# Antibody recognition of an Acinetobacter Cro/CI family regulator

The target is a Cro/CI family transcriptional regulator from Acinetobacter, or possibly one domain of it.

Target sequence: MSSKFVTYFRGLDPDEKRALAEKCKTSVRYLTKQATLINTGKEASLFKPSICTAIEVFSSGEITRKELRPDDWSDIWLELVKS

Starting antibody Fv: VH: QITLKESGPTLVKPTQTLTLTCTVSGFSVIFFPMHWIRQPPGKALEWLGVIAPGNEQAYNAAFMSRLTITKDNSKNQVVLTMNNMDPVDTATYYCARSFLLLYSFRYWGQGTLVTVSS VL: DIQMTQSPSSLSASVGDRVTITCKASQDISKNLAWYQQKPGKAPKLLIYDASTRRTGVPDRFSGSGYGTDFTFTISSLQPEDIATYFCQQYNSLPPTFGQGTKLEIK

Modelled complex:
């Protein structure tokens, strides 16, 4: 699940990474660090709910909020529970 | 390192069907719109069409009756099929990936020459 | 379809010269214009998007301006490696369309 984000993020051009970071209201450095931690099997912090939403929108739905928070998405996004 | 590579070069006869395969490394075609664009000798580039994430396609109206763009996510490949080829279709054919959410093109293959003659 | 007309069709200049190429759209495209560099036998290289924004890594000597229908591409100080064909492309409307290009040569 988390590896889809890594594959997606690493395929982005530097200008595209900057645009994603702006949408997430975070830095490219933060997103890069998270991608590295996930890819090496190390413990990464969960993305905040707002960042999860931004990633889903920016990726045109290919990376989903459910995938980014698999253990608690149903507590955060009640509208997705029937999906 | 991102690379896109078109199959070929290809010689086809008039009326035959062209099939070109673009093999991609460095990113997954699942996540990005993939385009085909051609350049006839000495002429401007012509956009042919796109396959977007979720397998939605859009085609240039001038070619849409003869074009199909598909992809194989497991092989990381995008395929152009163009029916009823004519000598005027002789061109260098490129696959390309979009840039941002725009119909501008950040990454291109090296191009492949398609020659249509008897 | 939106027609893109470039001028001049070819251009000779000396190293260090300021080079200007224009692109005119047949209808209003706002700022939805890109500039590409294409060397012989190679694929196009995206230099500028949104009429004036350089892509990361493109040298400062390349710039673009314009809005609506009239657009300008400038190389402030021509370098030997800048020999290429340059062309504009609109992405305001489908299909995206390209200028025929300006072939740039060094005197």
């Amino acid at each position: 699940m988390s590896s889809k984000f890594v594959t997606y993020f690493r395929g982005l051009d530097p200008d595209e990474k900057r645009a994603l970071a702006e949408k997430c209201k975070t830095s490219v450095r933060y997103l890069t660090k998270q991608a590295t931690l996930i890819n090496t099997g190390k413990e990464a912090s969960l993305f905040k709910p707002s960042i999860c939403t931004a990633i889903e929108v920016f990726s045109s739905g290919e990376i989903t909020r459910k995938e980014l928070r698999p253990d608690d998405w149903s507590d955060i996004w009640l509208e997705l529970v029937k999906s | 390192q991102i690379t896109l590579k078109e199959s070929g070069p290809t010689l086809v006869k008039p009326t035959q069907t062209l099939t070109l395969t673009c093999t991609v490394s460095g990113f997954s075609v699942i996540f990005f719109p993939m385009h085909w664009i051609r350049q006839p000798p000495g002429k401007a580039l012509e956009w042919l069409g796109v396959i977007a994430p979720g397998n939605e396609q859009a085609y240039n109206a001038a070619f849409m009756s003869r074009l199909t763009i598909t992809k194989d996510n497991s092989k990381n490949q995008v395929v152009l099929t163009m029916n009823n080829m004519d000598p005027v279709d002789t061109a260098t054919y490129y696959c390309a990936r979009s840039f941002l959410l725009l119909y501008s093109f950040r990454y291109w293959g090296q191009g492949t020459l398609v020659t249509v003659s008897s | 379809d939106i027609q893109m007309t470039q001028s001049p069709s070819s251009l000779s200049a000396s190293v260090g010269d300021r080079v200007t190429i224009t692109c005119k759209a047949s209808q209003d495209i706002s700022k939805n214009l890109a500039w590409y560099q294409q060397k012989p036998g190679k694929a196009p290289k995206l230099l500028i998007y949104d009429a004036s924004t350089r892509r990361t890594g493109v040298p400062d000597r390349f710039s673009g301006s314009g809005y609506g229908t009239d657009f300008t591409f400038t190389i402030s100080s021509l370098q030997p490696e800048d020999i290429a064909t340059y062309f504009c492309q609109q992405y305001n409307s489908l299909p995206p369309t390209f200028g025929q290009g300006t072939k740039l040569e060094i005197k």

The site is built from helices and their adjoining loops. It includes a helical face bearing Lys4, Thr7, Tyr8 and Gly11, an acidic cluster of Asp13, Asp15 and Glu16, and a stretch from Phe58 to Ile63 where a helix gives way to a loop.

Target residues have no prefix, while H: and L: mark the antibody's heavy and light chains, each numbered sequentially. Every variant is made from and compared with the template, the best design so far. All structures and binding changes described here are computed predictions, not experimental observations.

## H:p.Phe32Lys

H:Phe32, in CDR-H1, rests against Tyr8, Gly11 and Leu12. With lysine in its place, predicted binding is far weaker. The variant cannot be placed reliably on the target, but a charged side chain probably suits this largely nonpolar patch poorly.

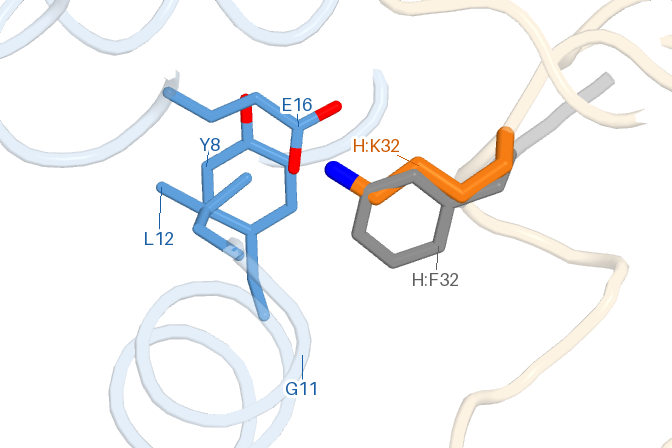
H:p.Phe32Lys, with the old side chain gray, the new one orange, and target residues Tyr8, Gly11, Leu12 and Glu16 blue. These views use one predicted model apiece and draw its polar contacts as dashes; only those that persist from model to model count as bonds in the text.

## H:p.Phe31Met

The neighboring H:Phe31 spans two target segments, touching Lys4, Thr7 and Tyr8 in one and Glu62 and Ile63 in the other. Methionine leaves predicted binding about the same, and the template stands. It keeps only the first set of contacts, which apparently suffices in this setting.

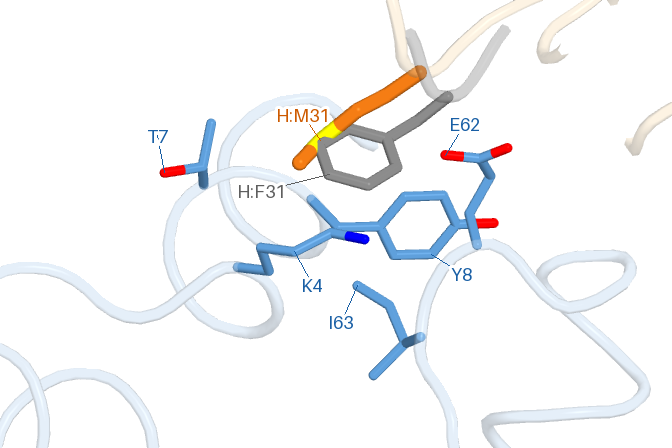
H:p.Phe31Met among Lys4, Thr7, Tyr8, Glu62 and Ile63.

## H:p.Arg97Ile

In CDR-H3, H:Arg97 donates a hydrogen bond to the Gly11 backbone and forms a salt bridge with Glu16. The isoleucine variant is much less likely to bind, by the model. The short, nonpolar side chain makes no lasting contact, and H:Arg106 loses its salt bridge with Asp13. New contacts, including a hydrogen bond from H:Arg106 to the Gly11 backbone, seem unable to compensate.

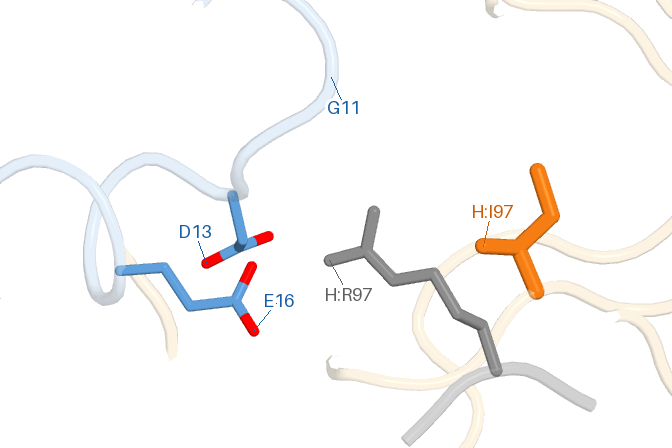
H:p.Arg97Ile with Gly11, Asp13 and Glu16.

## H:p.Arg97Lys

Lysine now replaces the same arginine opposite Gly11 and Glu16. Predicted binding is weaker, although both the hydrogen bond and the salt bridge survive. Arginine's flat guanidinium group, with its several donors, may serve the two partners with better geometry than a single amine can.

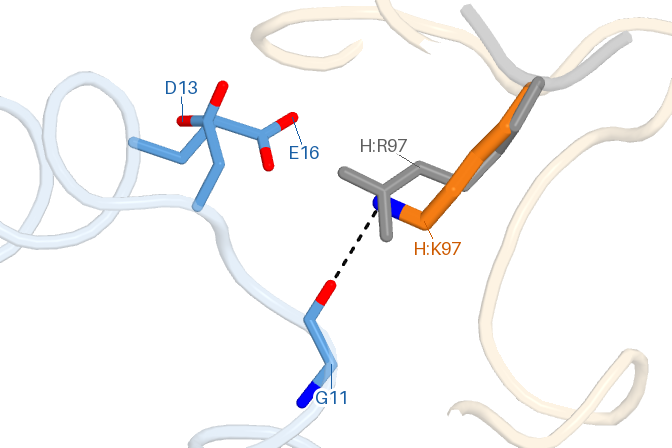
H:p.Arg97Lys with Gly11, Asp13 and Glu16.

## H:p.Tyr107Trp

H:Tyr107, at the end of CDR-H3, lies against Asp13. Tryptophan makes no appreciable difference to predicted binding and is not adopted. The larger ring only grazes Asp13, suggesting that close packing here contributes little.

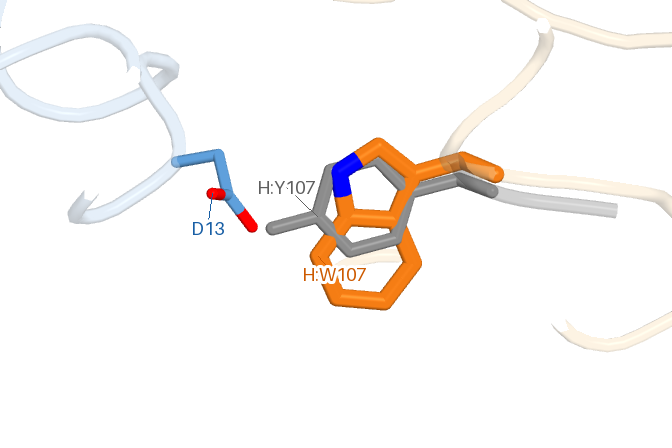
H:p.Tyr107Trp beside Asp13.

## H:p.Ser98His

H:Ser98 in CDR-H3 has only marginal contact with Glu16. By the model, the histidine variant is about as likely to bind, so serine stays. Histidine engages Glu16 no more closely, and a new contact between H:Leu101 and Phe58 brings no evident benefit.

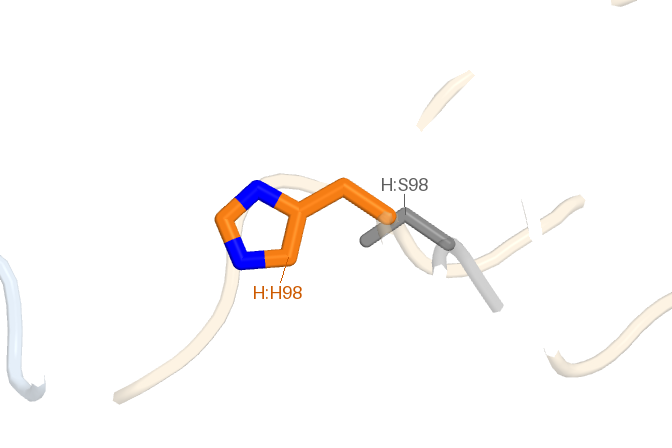
H:p.Ser98His, with no target residue near enough to be drawn.

## H:p.Phe31Asn

This replacement puts asparagine where H:Phe31 meets Lys4, Thr7, Tyr8, Glu62 and Ile63. Predicted binding weakens sharply, and no dependable bound arrangement emerges. Since methionine is tolerated on this template, the position probably needs nonpolar bulk that a small amide lacks.

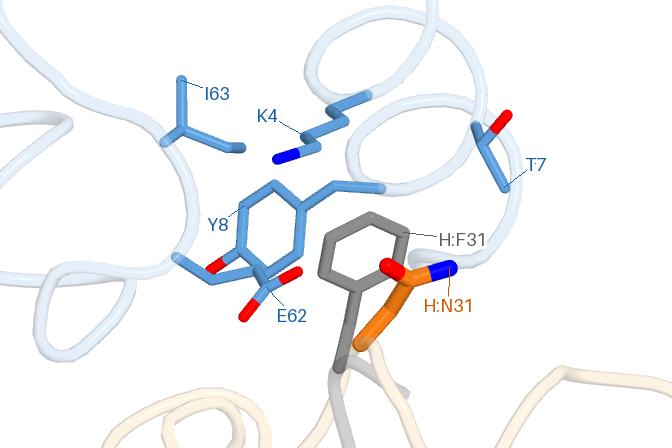
H:p.Phe31Asn with Lys4, Thr7, Tyr8, Glu62 and Ile63.

## H:p.Ile30His

H:Ile30 in CDR-H1 just brushes Glu62. With histidine, predicted binding is essentially unchanged, and the template is kept. Histidine does hydrogen-bond to Glu62, but the bond may merely repay the cost of taking both groups away from water.

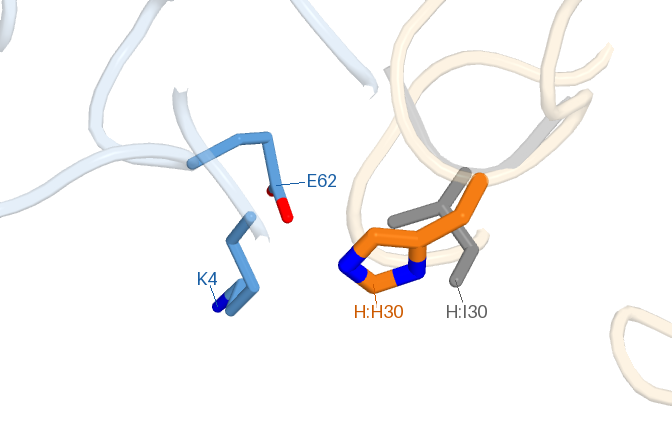
H:p.Ile30His near Lys4 and Glu62.

## H:p.Arg97Tyr

Tyrosine takes the place of H:Arg97, the partner of Glu16 and the Gly11 backbone. The model finds this variant far less likely to bind and gives no trustworthy placement for it. A neutral ring cannot form the salt bridge, which fits isoleucine and tyrosine both costing more than lysine.

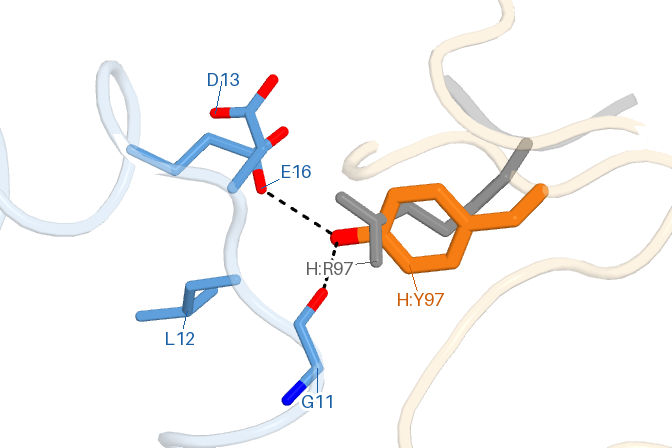
H:p.Arg97Tyr with Gly11, Leu12, Asp13 and Glu16.

## L:p.Arg55Asn

L:Arg55, in CDR-L2, sits at the fringe of Asp13 and Asp15. Asparagine gives weaker predicted binding. It retains only a faint contact with Asp15, while H:Phe99 leaves that residue, H:Arg106 forms a salt bridge with it, and H:Leu100 meets Phe58. A positive charge near the acidic cluster plausibly helps even without close contact.

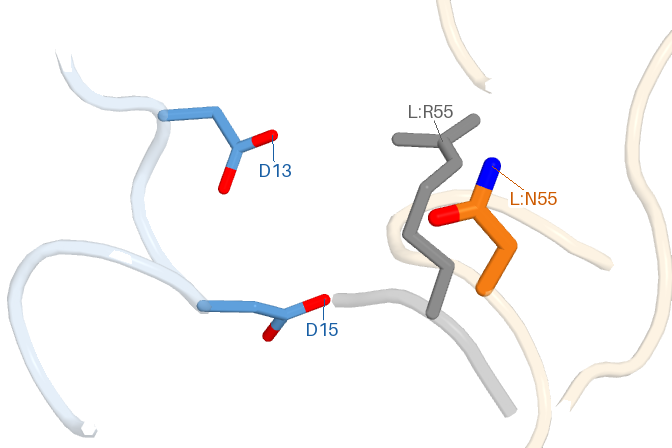
L:p.Arg55Asn near Asp13 and Asp15.

## H:p.Ser98Arg

Arginine replaces H:Ser98, which scarcely reaches Glu16. Predicted binding is much weaker. The arginine skims Glu16 and Ser60 without forming a salt bridge, so the contacts do not explain the loss. Its length or charge may be hard to accommodate beside H:Arg97.

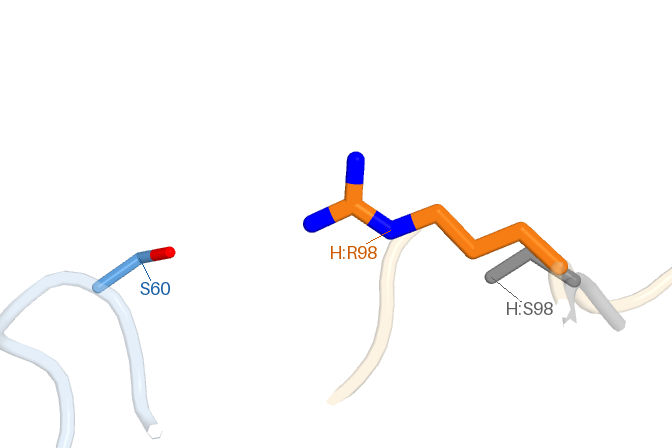
H:p.Ser98Arg near Ser60.

## H:p.Gly54Leu

H:Gly54 in CDR-H2 makes only a glancing contact with Glu62. With leucine, predicted binding is stronger, and this variant becomes the template.

The leucine lies against Gly61 and Glu62. H:Pro53 shifts from Glu62 to Ser60, H:Leu101 gains Val57 and Phe58, and H:Arg106 no longer packs against Asp13. Because Gly61 has no side chain, its backbone offers a surface that leucine can cover, and the broader fit over this target segment is the likely source of the gain.

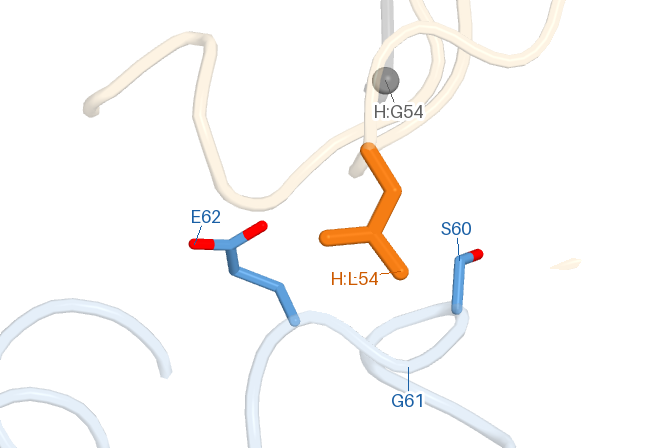
H:p.Gly54Leu with Ser60, Gly61 and Glu62.

## H:p.Leu100Asn

In the new template, H:Leu100 of CDR-H3 touches Glu16 and Phe58, and its backbone hydrogen-bonds to Glu16. Predicted binding holds level with asparagine, which is not carried forward. Only a slight contact with Phe58 remains, and H:Leu101 loses Val57 and Phe58. Meanwhile H:Phe99 moves from Asp15 to Leu12 and Phe58, perhaps offsetting those losses.

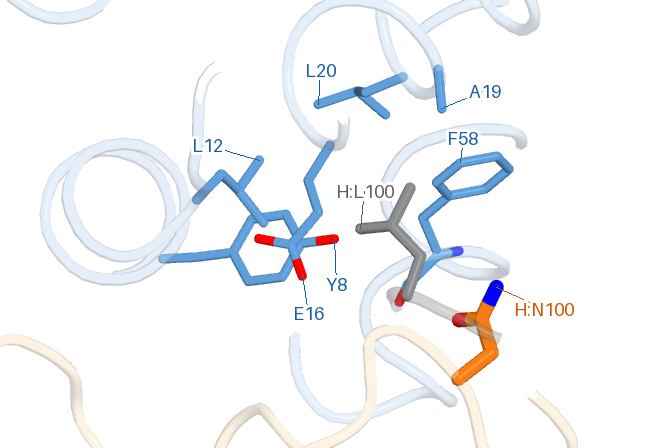
H:p.Leu100Asn with Tyr8, Leu12, Glu16, Ala19, Leu20 and Phe58.

## H:p.Ser98Arg alongside H:Leu54

H:Ser98, still at the margin of Glu16, is replaced by arginine on the current template. By the model, the variant is far less likely to bind. Arginine again hardly engages Glu16 or Ser60, suggesting a local difficulty that the change in CDR-H2 does not relieve.

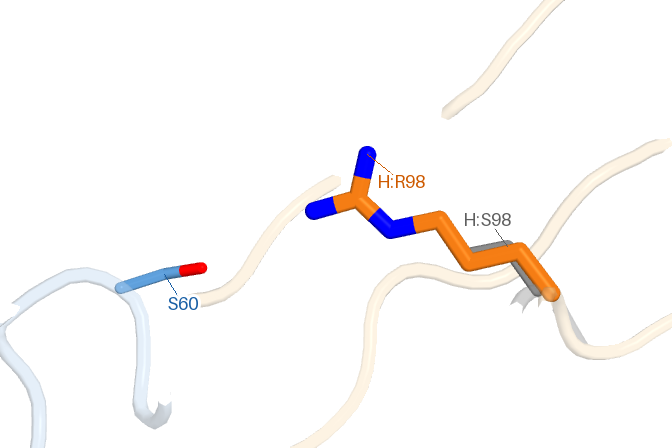
H:p.Ser98Arg shown with Ser60.

## H:p.Phe31Met alongside H:Leu54

H:Phe31 still contacts Lys4, Thr7, Tyr8, Glu62 and Ile63. On this template, methionine makes predicted binding weaker. It keeps all those partners except Ile63, but its neighbors lose contacts too: H:Ile30 with Glu62, H:Pro53 with Ser60, and H:Leu54 with Gly61. The rigid ring may support the fit around H:Leu54, which would explain why the same replacement is neutral when that position is glycine.

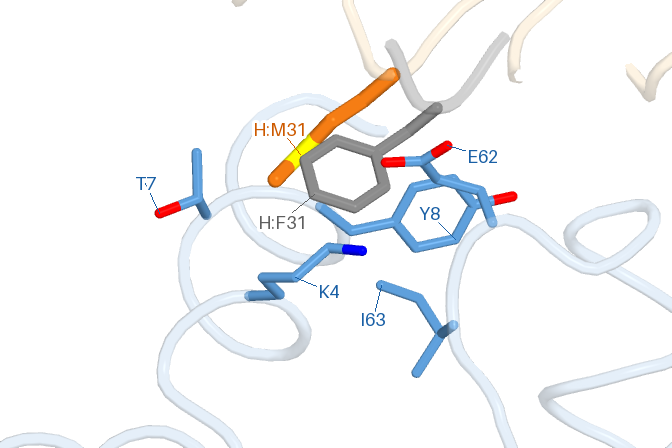
H:p.Phe31Met shown with Lys4, Thr7, Tyr8, Glu62 and Ile63.

## H:p.Tyr103Ser

H:Tyr103 in CDR-H3 has no persistent contact with the target. The serine variant is more likely to bind, by the model, and becomes the template.

Serine does not engage the target either, but the surrounding contacts change. H:Phe99 trades Asp15 for Leu12 and Phe58, H:Arg106 settles against Asp15, and H:Leu100 gives up its packing and hydrogen bond with Glu16. Removing the ring may let the loop match its side chains to more suitable partners. Similar shifts accompany H:p.Leu100Asn without a gain, however, so they are at best a partial explanation.

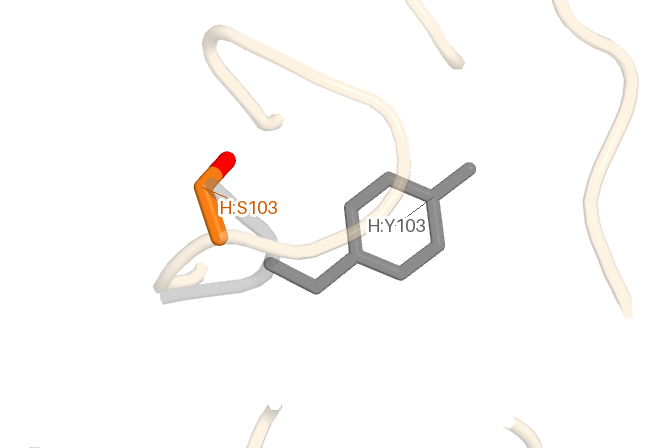
H:p.Tyr103Ser, with no target residue near enough to be drawn.

## H:p.Leu54Thr

Threonine replaces H:Leu54, which covers Gly61 and Glu62. Predicted binding is far weaker, and leucine stays. Threonine loses both contacts and only grazes Ser60. It is probably too short to cover the loop, and its branching next to the backbone may impose a strain that glycine and leucine avoid.

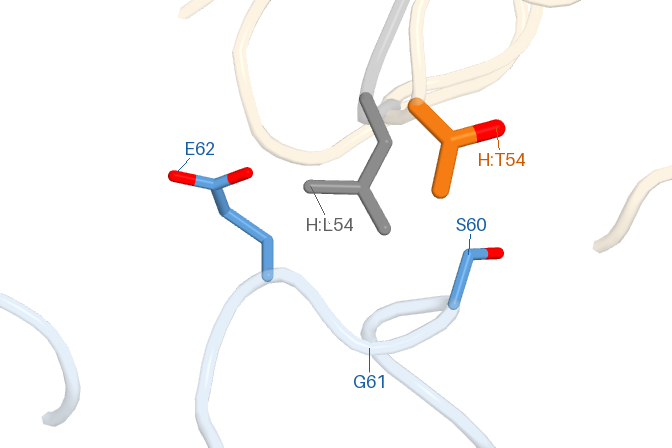
H:p.Leu54Thr with Ser60, Gly61 and Glu62.

## The resulting design

The best design of the series carries H:p.Gly54Leu and H:p.Tyr103Ser. Its predicted binding is far stronger than that of the starting antibody, and its interface is modelled with confidence.

Final sequence: VH: QITLKESGPTLVKPTQTLTLTCTVSGFSVIFFPMHWIRQPPGKALEWLGVIAPLNEQAYNAAFMSRLTITKDNSKNQVVLTMNNMDPVDTATYYCARSFLLLSSFRYWGQGTLVTVSS VL: DIQMTQSPSSLSASVGDRVTITCKASQDISKNLAWYQQKPGKAPKLLIYDASTRRTGVPDRFSGSGYGTDFTFTISSLQPEDIATYFCQQYNSLPPTFGQGTKLEIK

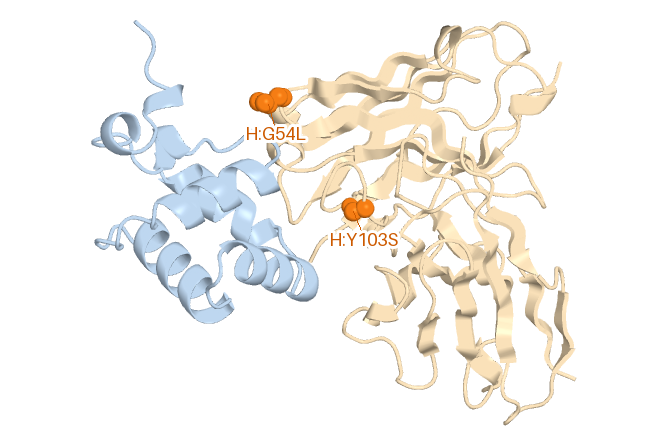
The whole final complex, with the target pale blue, the antibody pale orange, and the side chains from H:p.Gly54Leu and H:p.Tyr103Ser as orange spheres.

## What the target wants from a binder

The predictions favor nonpolar packing beside a positively charged patch. H:Phe31 and H:Phe32 cover the helical face around Tyr8, with the former also reaching Glu62 and Ile63. Position H:54 does best with leucine's nonpolar reach over Gly61 and Glu62. In the final model, H:Phe99 adds packing against Leu12, Glu16, Ala19 and Phe58, though no variant tests it.

At the acidic cluster, the model prefers arginine at H:97, joining Glu16 and the Gly11 backbone, and at L:55, which ends in a salt bridge with Asp13. H:Arg106 pairs with all three acids, while H:Tyr107 hydrogen-bonds to Asp13 and both L:Tyr49 and L:Thr56 to Asp15. Away from direct contact, serine is preferred to tyrosine at H:103. Positions H:30, H:100 and H:107 each tolerate the one replacement tried.

The predictions argue against small polar or charged groups in place of the CDR-H1 phenylalanines, neutral residues at H:97, and threonine at H:54. Positive charge appears useful only where it fits: despite the nearby acids, arginine at H:98 is strongly disfavored on both templates tested.